Biochemist: The target is a HicB family antitoxin from Acidimicrobiales: MHLRPIINAVESALTAQGAVAGGDPAVEEAIEHLVRATGPALRQAALDLAEQAAAEVRAQLADRTVDVVLVDGEPSLRITDAPPSSDPSNEDLDARITLRITPSLKSLVEDAAEAAGASVNGWVLDALSKRANKASGNRGFRTTDSFDL

The starting minibinder is: SLINLKTLITILKEMAEATIDEIKEVYEKSGGDLRKLEIFKELAPKFLEETFEVVKKKLGGIDEEEEEIAKEVLKALIEEVLKEIEKLEKENQ

The predicted pose of the binder on its target:
């Protein structure tokens, strides 16, 4: 929705009503205050509508993230492919699993994380999530291989 | 369309809220000048009614049933603005 033409139309119509008021300075001042409120109010309405639209899209696109962003000062929706709530790696990291691993495995994981441009913790969490999702048949990037290990 | 009805209603709600906020600010900065509230009681309904007509025309696609719903919302919002003005009049006697 293009806000500027709507804002201009409302402001023009209200200002025209002030001109008909016959030049009473107190009435003209009051009209100017109300006209100045128009732009901010319509911008807030556009943001409210965009957030409502984003919520409706999120309800229908479970494997996407939907955000409201400003493009040239106007609200727009940005849709990204990351699954936000069905991927355990995106939750708060409040649980702990303690593992003891060989030094050679630790080095391999550190090298793999560096090659992927990720932290060691992030790399491990992603790998565990993919393995767990493969076993569960959950949404996301599951392969169809049936090999259980 | 229901999308255009929702848009019109959302704009009216935000305009009413902004109108109330502006009236309060002007009244407070004036040191409690009751004449300003009298002027706003006359202007605010006309302001919201004109906003309704202009936005309805710009959006289009609002049928008679949808328009009646929006008019009931407009009426309720005008009543809310006038009640807020009356509250200010009573608080600063």
């Amino acid at each position: 929705m293009h806000l500027r033409p709507i804002i201009n139309a409302v402001e023009s119509a209200l200002t025209a009503q002030g001109a008909v008021a016959g030049g009473d300075p107190a009435v003209e001042e009051a009209i100017e205050h109300l006209v100045r409120a128009t732009g901010p109010a319509l911008r807030q309405a556009a943001l409210d509508l965009a957030e409502q639209a984003a919520a409706e899209v999120r309800a229908q696109l479970a494997d996407r993230t939907v955000d409201v962003v400003l493009v040239d000062g106007e609200p727009s929706l940005r849709i990204t492919d990351a699954p936000p709530s069905s991927d355990p790696s995106n939750e708060d990291l409040d649980a702990r699993i303690t593992l003891r691993i060989t030094p050679s495995l630790k080095s391999l994981v550190e090298d793999a994380a560096e090659a992927a441009g990720a932290s060691v913790n992030g790399w491990v969490l992603d790998a565990l999530s993919k393995r767990a999702n493969k076993a569960s048949g959950n949404r996301g990037f599951r392969t169809t291989d049936s090999f259980d290990l | 369309s229901l999308i255009n009805l929702k848009t019109l209603i959302t704009i009216l709600k935000e305009m009413a809220e902004a109108t109330i906020d502006e009236i309060k600010e002007v009244y407070e900065k004036s040191g409690g000048d009751l004449r300003k509230l009298e002027i706003f009681k006359e202007l605010a309904p006309k302001f919201l009614e004109e906003t309704f007509e202009v936005v309805k025309k710009k959006l289009g696609g609002i049928d008679e049933e949808e328009e009646e719903i929006a008019k009931e919302v407009l009426k309720a919002l005008i009543e809310e603005v006038l009640k807020e003005i009356e509250k200010l009049e009573k608080e600063n006697q």

Structural biologist: The structures and effects here are all computed predictions, with no binding measurements behind them.

Biochemist: What does mutating the binder with K36H+V54R do to binding?

Structural biologist: Predicted binding becomes weaker. R54 adds contact with target I6, but H36 gives up the salt bridge to target E29, and binder L43 loses its packing. Either loss might matter. The starting sequence remains the working design.

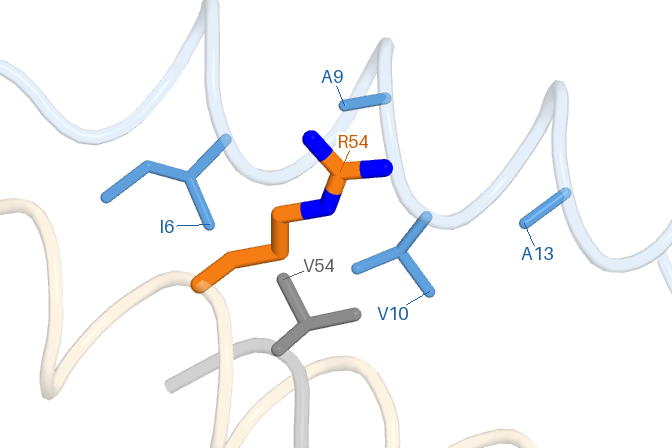
V54R beside target I6, A9 and V10, with the old side chain gray, the new orange and target residues blue. Throughout, dashed lines are the polar contacts of just the one model drawn; the text follows the consensus of the predictions, so the two can differ.

Biochemist: Does I11F+E14H+L43V raise, lower or preserve binding?

Structural biologist: It raises predicted binding and becomes the working design. Where I11 touches only target L42, the larger F11 also reaches L3, I6, A45 and L49. H14 replaces a negative charge near target D48 with a hydrogen bond to it. Both plausibly help, while the shorter V43 only grazes the target.

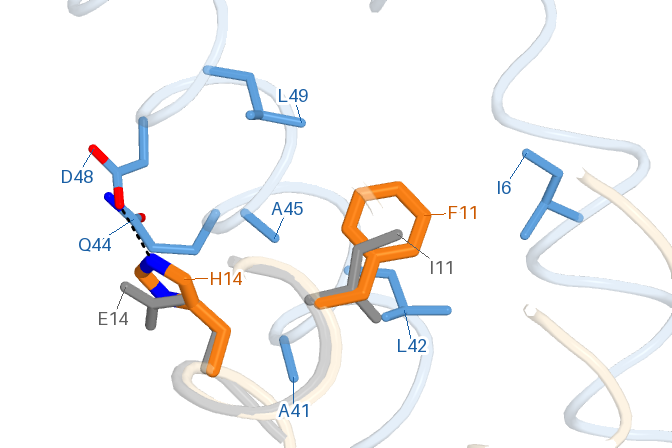
E14H and I11F among target I6, L42, A45, D48 and L49.

Biochemist: Does H14V+F40W cost us anything?

Structural biologist: Yes, predicted binding drops, so neither is kept. V14 lies against target A41, Q44 and A45, but its side chain cannot hydrogen-bond to D48. That may explain it, though the bulkier W40, which adds contact with target H33, could contribute.

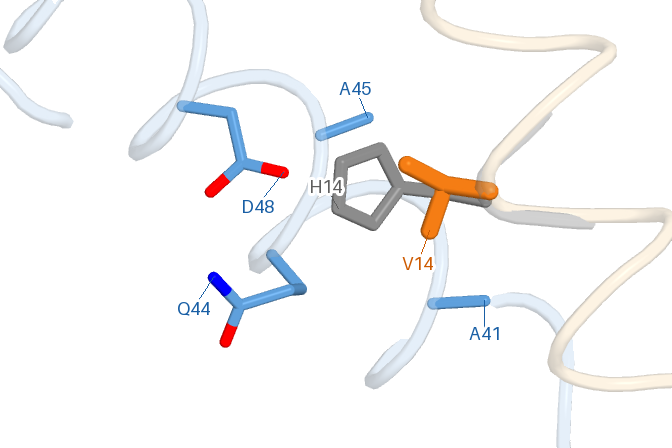
H14V facing target Q44, A45 and D48.

Biochemist: Is F47A+E50I harmful or helpful?

Structural biologist: Helpful, by the prediction, and both join the working design. A47 surrenders most of the ring's contact with target L14, L34 and V35, while I50 retains target L14 and Q17 and adds A13. Less bulk may let the helices settle together, and isoleucine may suit that largely nonpolar patch better than glutamate.

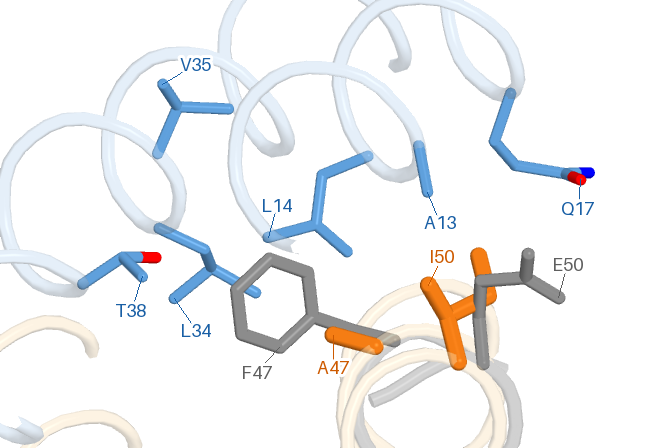
E50I and F47A near target A13, L14, Q17 and L34.

Biochemist: What consequence does H14E+A47F have?

Structural biologist: Modelled binding weakens, so both reversions are discarded. E14 loses the hydrogen bond and again brings like charge near target D48. F47 regains packing against target L14 and L34, which either fails to compensate or adds to the cost.

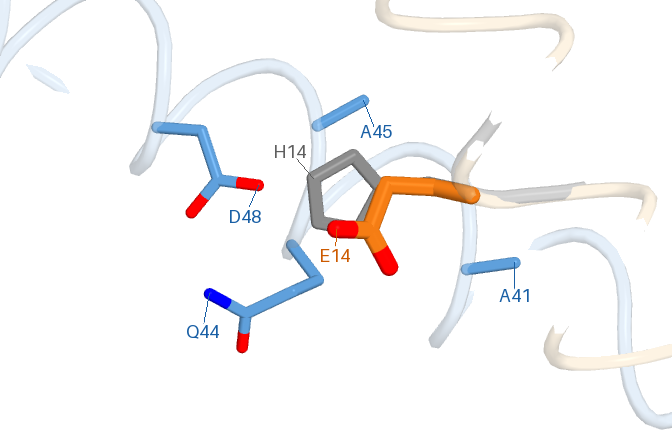
H14E beside target Q44, A45 and D48.

Biochemist: Does T7S+A47L raise binding, lower it or preserve it?

Structural biologist: It lowers predicted binding and is dropped. S7 scarcely reaches target L49. L47 gains contact with target L14, Q17, I31 and L34, yet binder V43 leaves target A30, so bulk at 47 may disturb neighbouring packing.

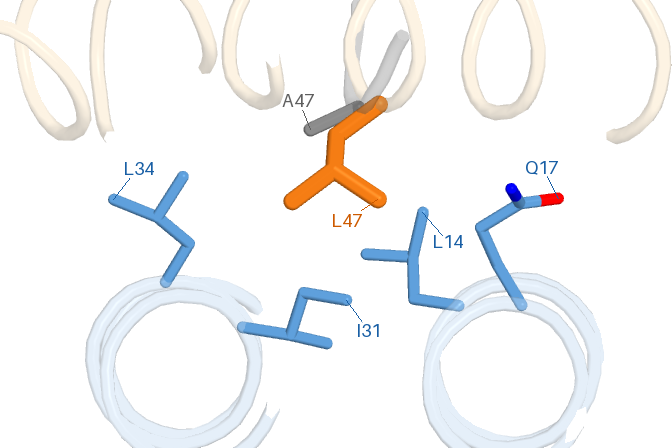
A47L among target L14, Q17, I31 and L34.

Biochemist: Is there a cost to T7A+A18G?

Structural biologist: None is predicted; binding holds. A7 still meets target L49, while G18 loses most of alanine's contact with target A41, which seems dispensable. As with any tie, the working design stays unchanged.

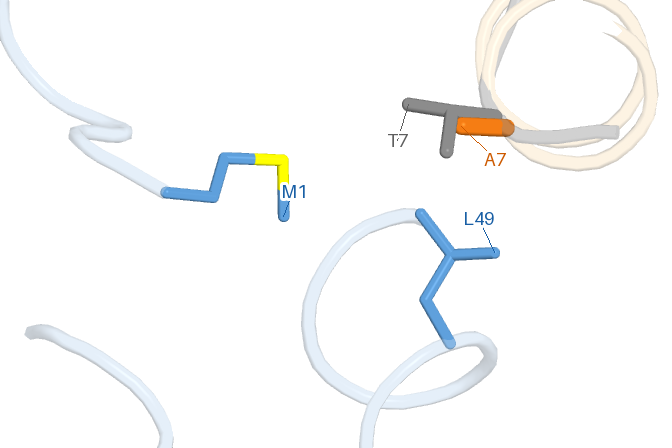
T7A near target M1 and L49.

Biochemist: Does F11M+L59F help or harm?

Structural biologist: Neither, according to the model. M11 keeps the ring's target partners except L49, and F59 makes new contact with target M1 and I6. The mutations could be individually neutral or could cancel.

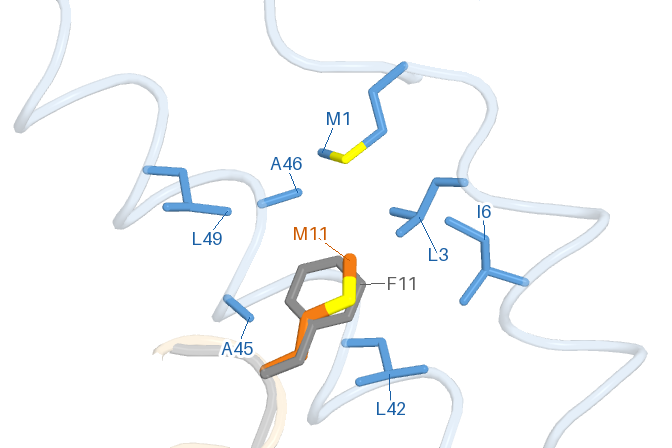
F11M among target M1, I6, L42, A45 and L49.

Biochemist: How does H14Y+M15I+K58I affect binding?

Structural biologist: Predicted binding is essentially unchanged. Y14 preserves the hydrogen bond to target D48, which may be why it can replace histidine. Binder position 15 switches from target T38 to L42, and I58 touches target I6 as lysine does.

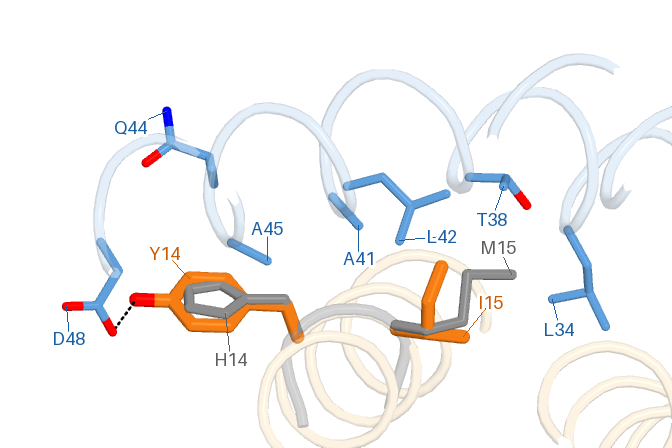
H14Y and M15I near target T38, L42, Q44 and D48.

Biochemist: Is binding raised, lowered or preserved by V26I+A47G?

Structural biologist: Preserved, in the prediction. I26 still rests on target H33, and G47, like alanine, hardly touches the target. Binder E22 loses its hydrogen bond to H33, suggesting that bond is not essential.

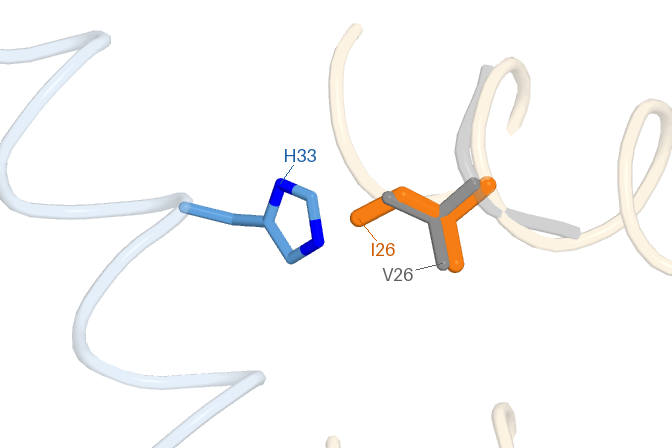
V26I beside target H33.

Biochemist: Do we lose anything with F11M+A18M+V43I?

Structural biologist: No, modelled binding holds. M11 again loses target L49, while M18 extends to target A37 and P40, and I43 adds target L34. The extra nonpolar contact brings no net gain.

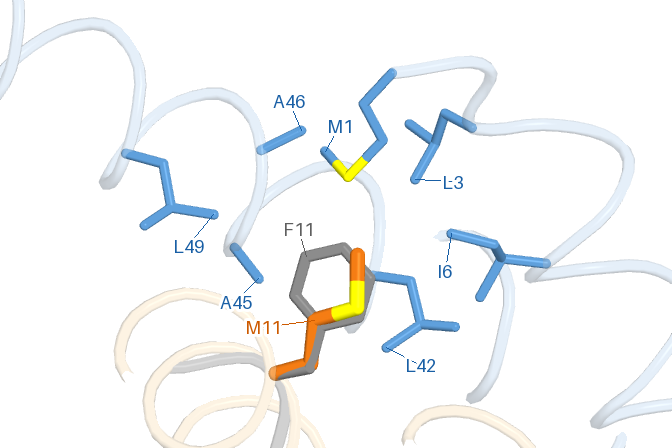
F11M facing target I6, L42, A45 and L49.

Biochemist: Is A18L+K46L+A47S helpful or harmful?

Structural biologist: Neither, the prediction suggests. L18 stays on target A41, L46 makes closer contact with target Q17, and S47 remains small, only brushing target L14 and L34. New hydrogen bonds from binder H14 and E17 to target Q44 yield no overall benefit.

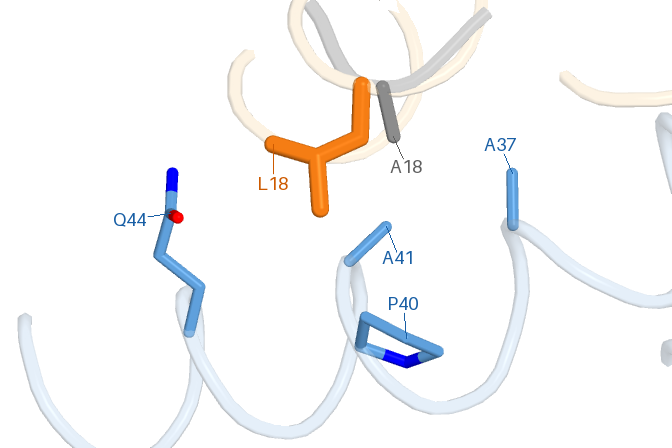
A18L near target A37, P40, A41 and Q44.

Biochemist: What happens to binding with H14I+F40V?

Structural biologist: It is predicted to become far weaker, so the working design stands. I14 cannot hydrogen-bond to target D48, and V40 loses nearly all the ring's packing on target A30 and L34. Weakening two separate sites may explain the size of the drop.

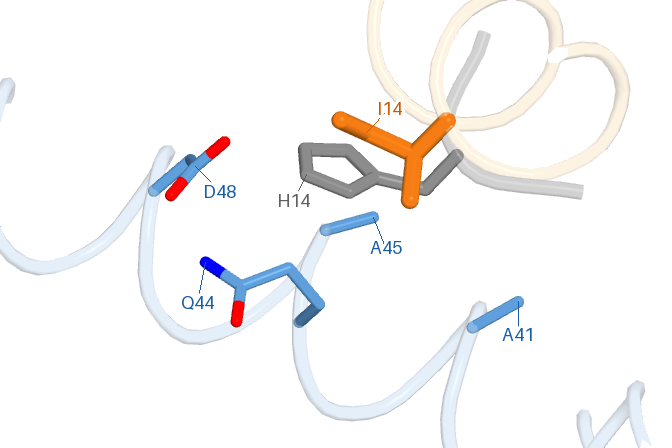
H14I beside target A41, Q44, A45 and D48.

Biochemist: Does F40T+A47E+V54W raise, lower or preserve binding?

Structural biologist: It lowers predicted binding sharply and is discarded. The model cannot place this binder reliably, so contacts offer no explanation. Removing the ring at 40, putting charge near target L14 and L34, or crowding target A9 and V10 might each contribute.

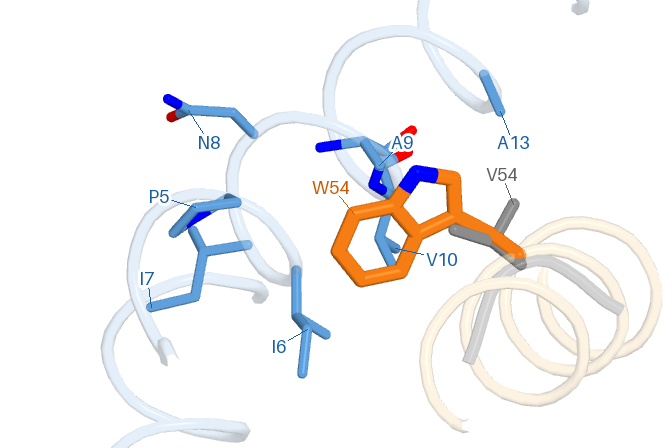
V54W laid onto the working design's pose, near target I6, A9, V10 and A13.

Biochemist: Does F40I+A47F cost any binding?

Structural biologist: Yes, predicted binding falls, and neither is kept. I40 loses target L34 and only skims A30. F47 reaches target L14, I31, L34 and V35, but binder V43 loses its packing. A ring at 47 apparently cannot replace one at 40.

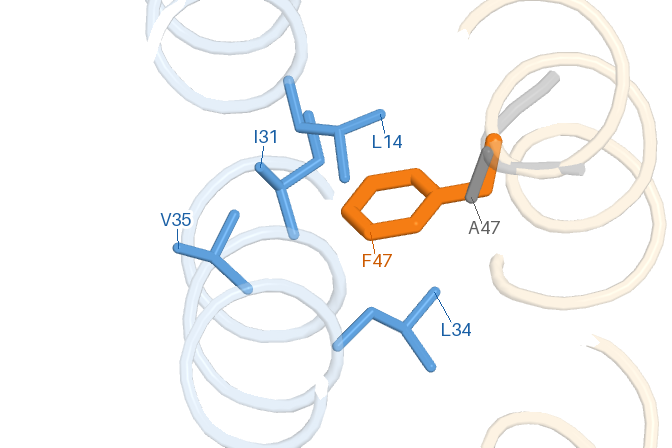
A47F among target L14, I31, L34 and V35.

Biochemist: Is T7A+K58A harmful or helpful?

Structural biologist: Neither, as modelled. A7 and A58 still touch target L49 and I6 respectively, so the threonine hydroxyl and lysine charge seem unnecessary.

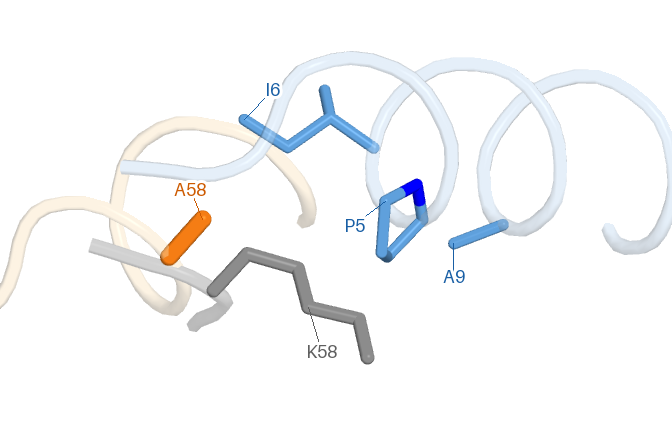
K58A near target P5, I6 and A9.

Biochemist: What effect does E22R+K36I have on binding?

Structural biologist: Essentially none is expected. R22 keeps the hydrogen bond to target H33, though it approaches the like charge of target R36. Binder I36 loses the salt bridge to target E29, which suggests that losing this bridge is not enough to explain K36H+V54R.

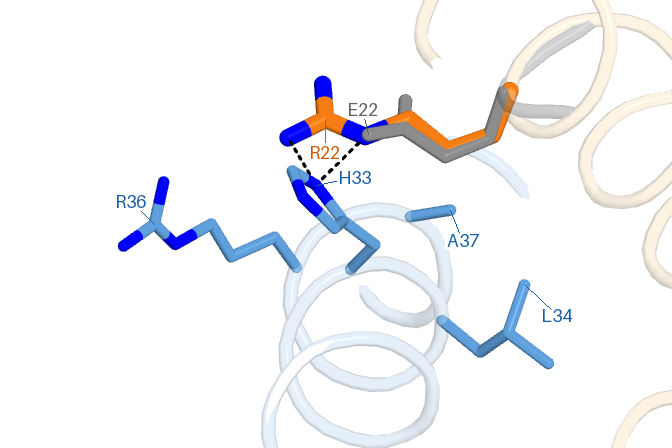
E22R beside target H33, R36 and A37.

Biochemist: Does binding rise, fall or hold with T7L+H14Y+K58L?

Structural biologist: It holds, in the prediction. L7 and L58 maintain contact with target L49 and I6 respectively, and Y14 again hydrogen-bonds to target D48, consistent with that bond mattering more than which ring supplies it.

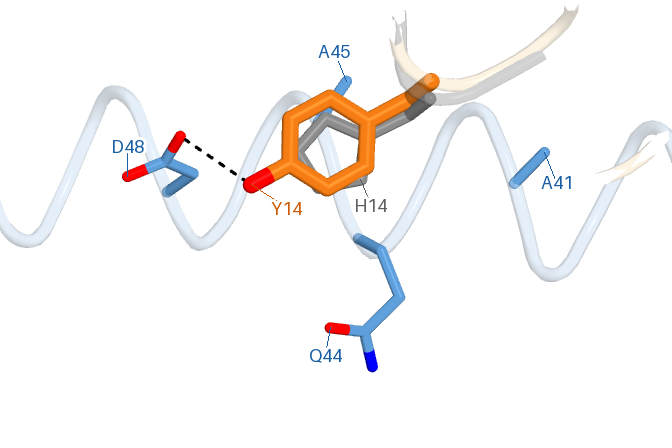
H14Y facing target Q44, A45 and D48.

Biochemist: Which design is best overall?

Structural biologist: The working design, carrying I11F+E14H+L43V+F47A+E50I. It is predicted to bind far better than the start, with a confidently modelled interface: SLINLKTLITFLKHMAEATIDEIKEVYEKSGGDLRKLEIFKEVAPKALEITFEVVKKKLGGIDEEEEEIAKEVLKALIEEVLKEIEKLEKENQ

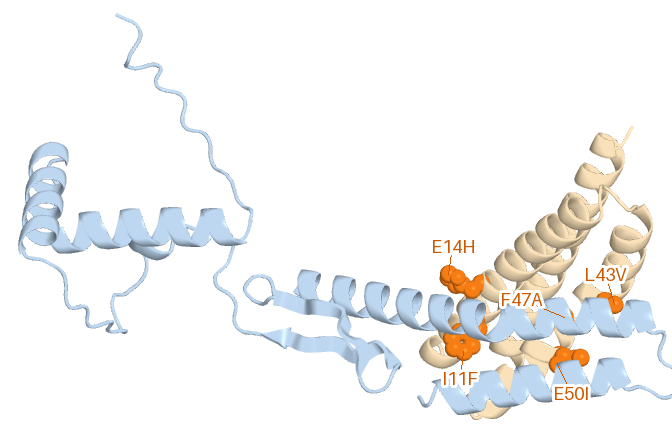
The final complex, with the target pale blue, the binder pale orange and side chains that differ from the start as orange spheres.

Biochemist: What does this target want from a binder?

Structural biologist: The predictions favor two helices covering its largely nonpolar helical surface. Mutations always come in groups here, so individual roles are inferred. On the binder's first helix, position 11 suits a large hydrophobic residue, phenylalanine or perhaps methionine, against target I6, L42 and A45. Position 14 suits histidine or tyrosine, hydrogen-bonded to target D48.

On the second helix, they favor phenylalanine at 40 against target A30 and L34, a small residue at 47, and isoleucine at 50 against target A13, L14 and Q17. Valine or isoleucine fits at 43. Binder positions 7, 18 and 58 tolerate several side chains.

The predictions argue against glutamate, valine or isoleucine at 14, bulky or charged residues at 47, and replacing F40. Arginine and tryptophan at 54 also appear only in poorer designs, so valine is the safer choice there.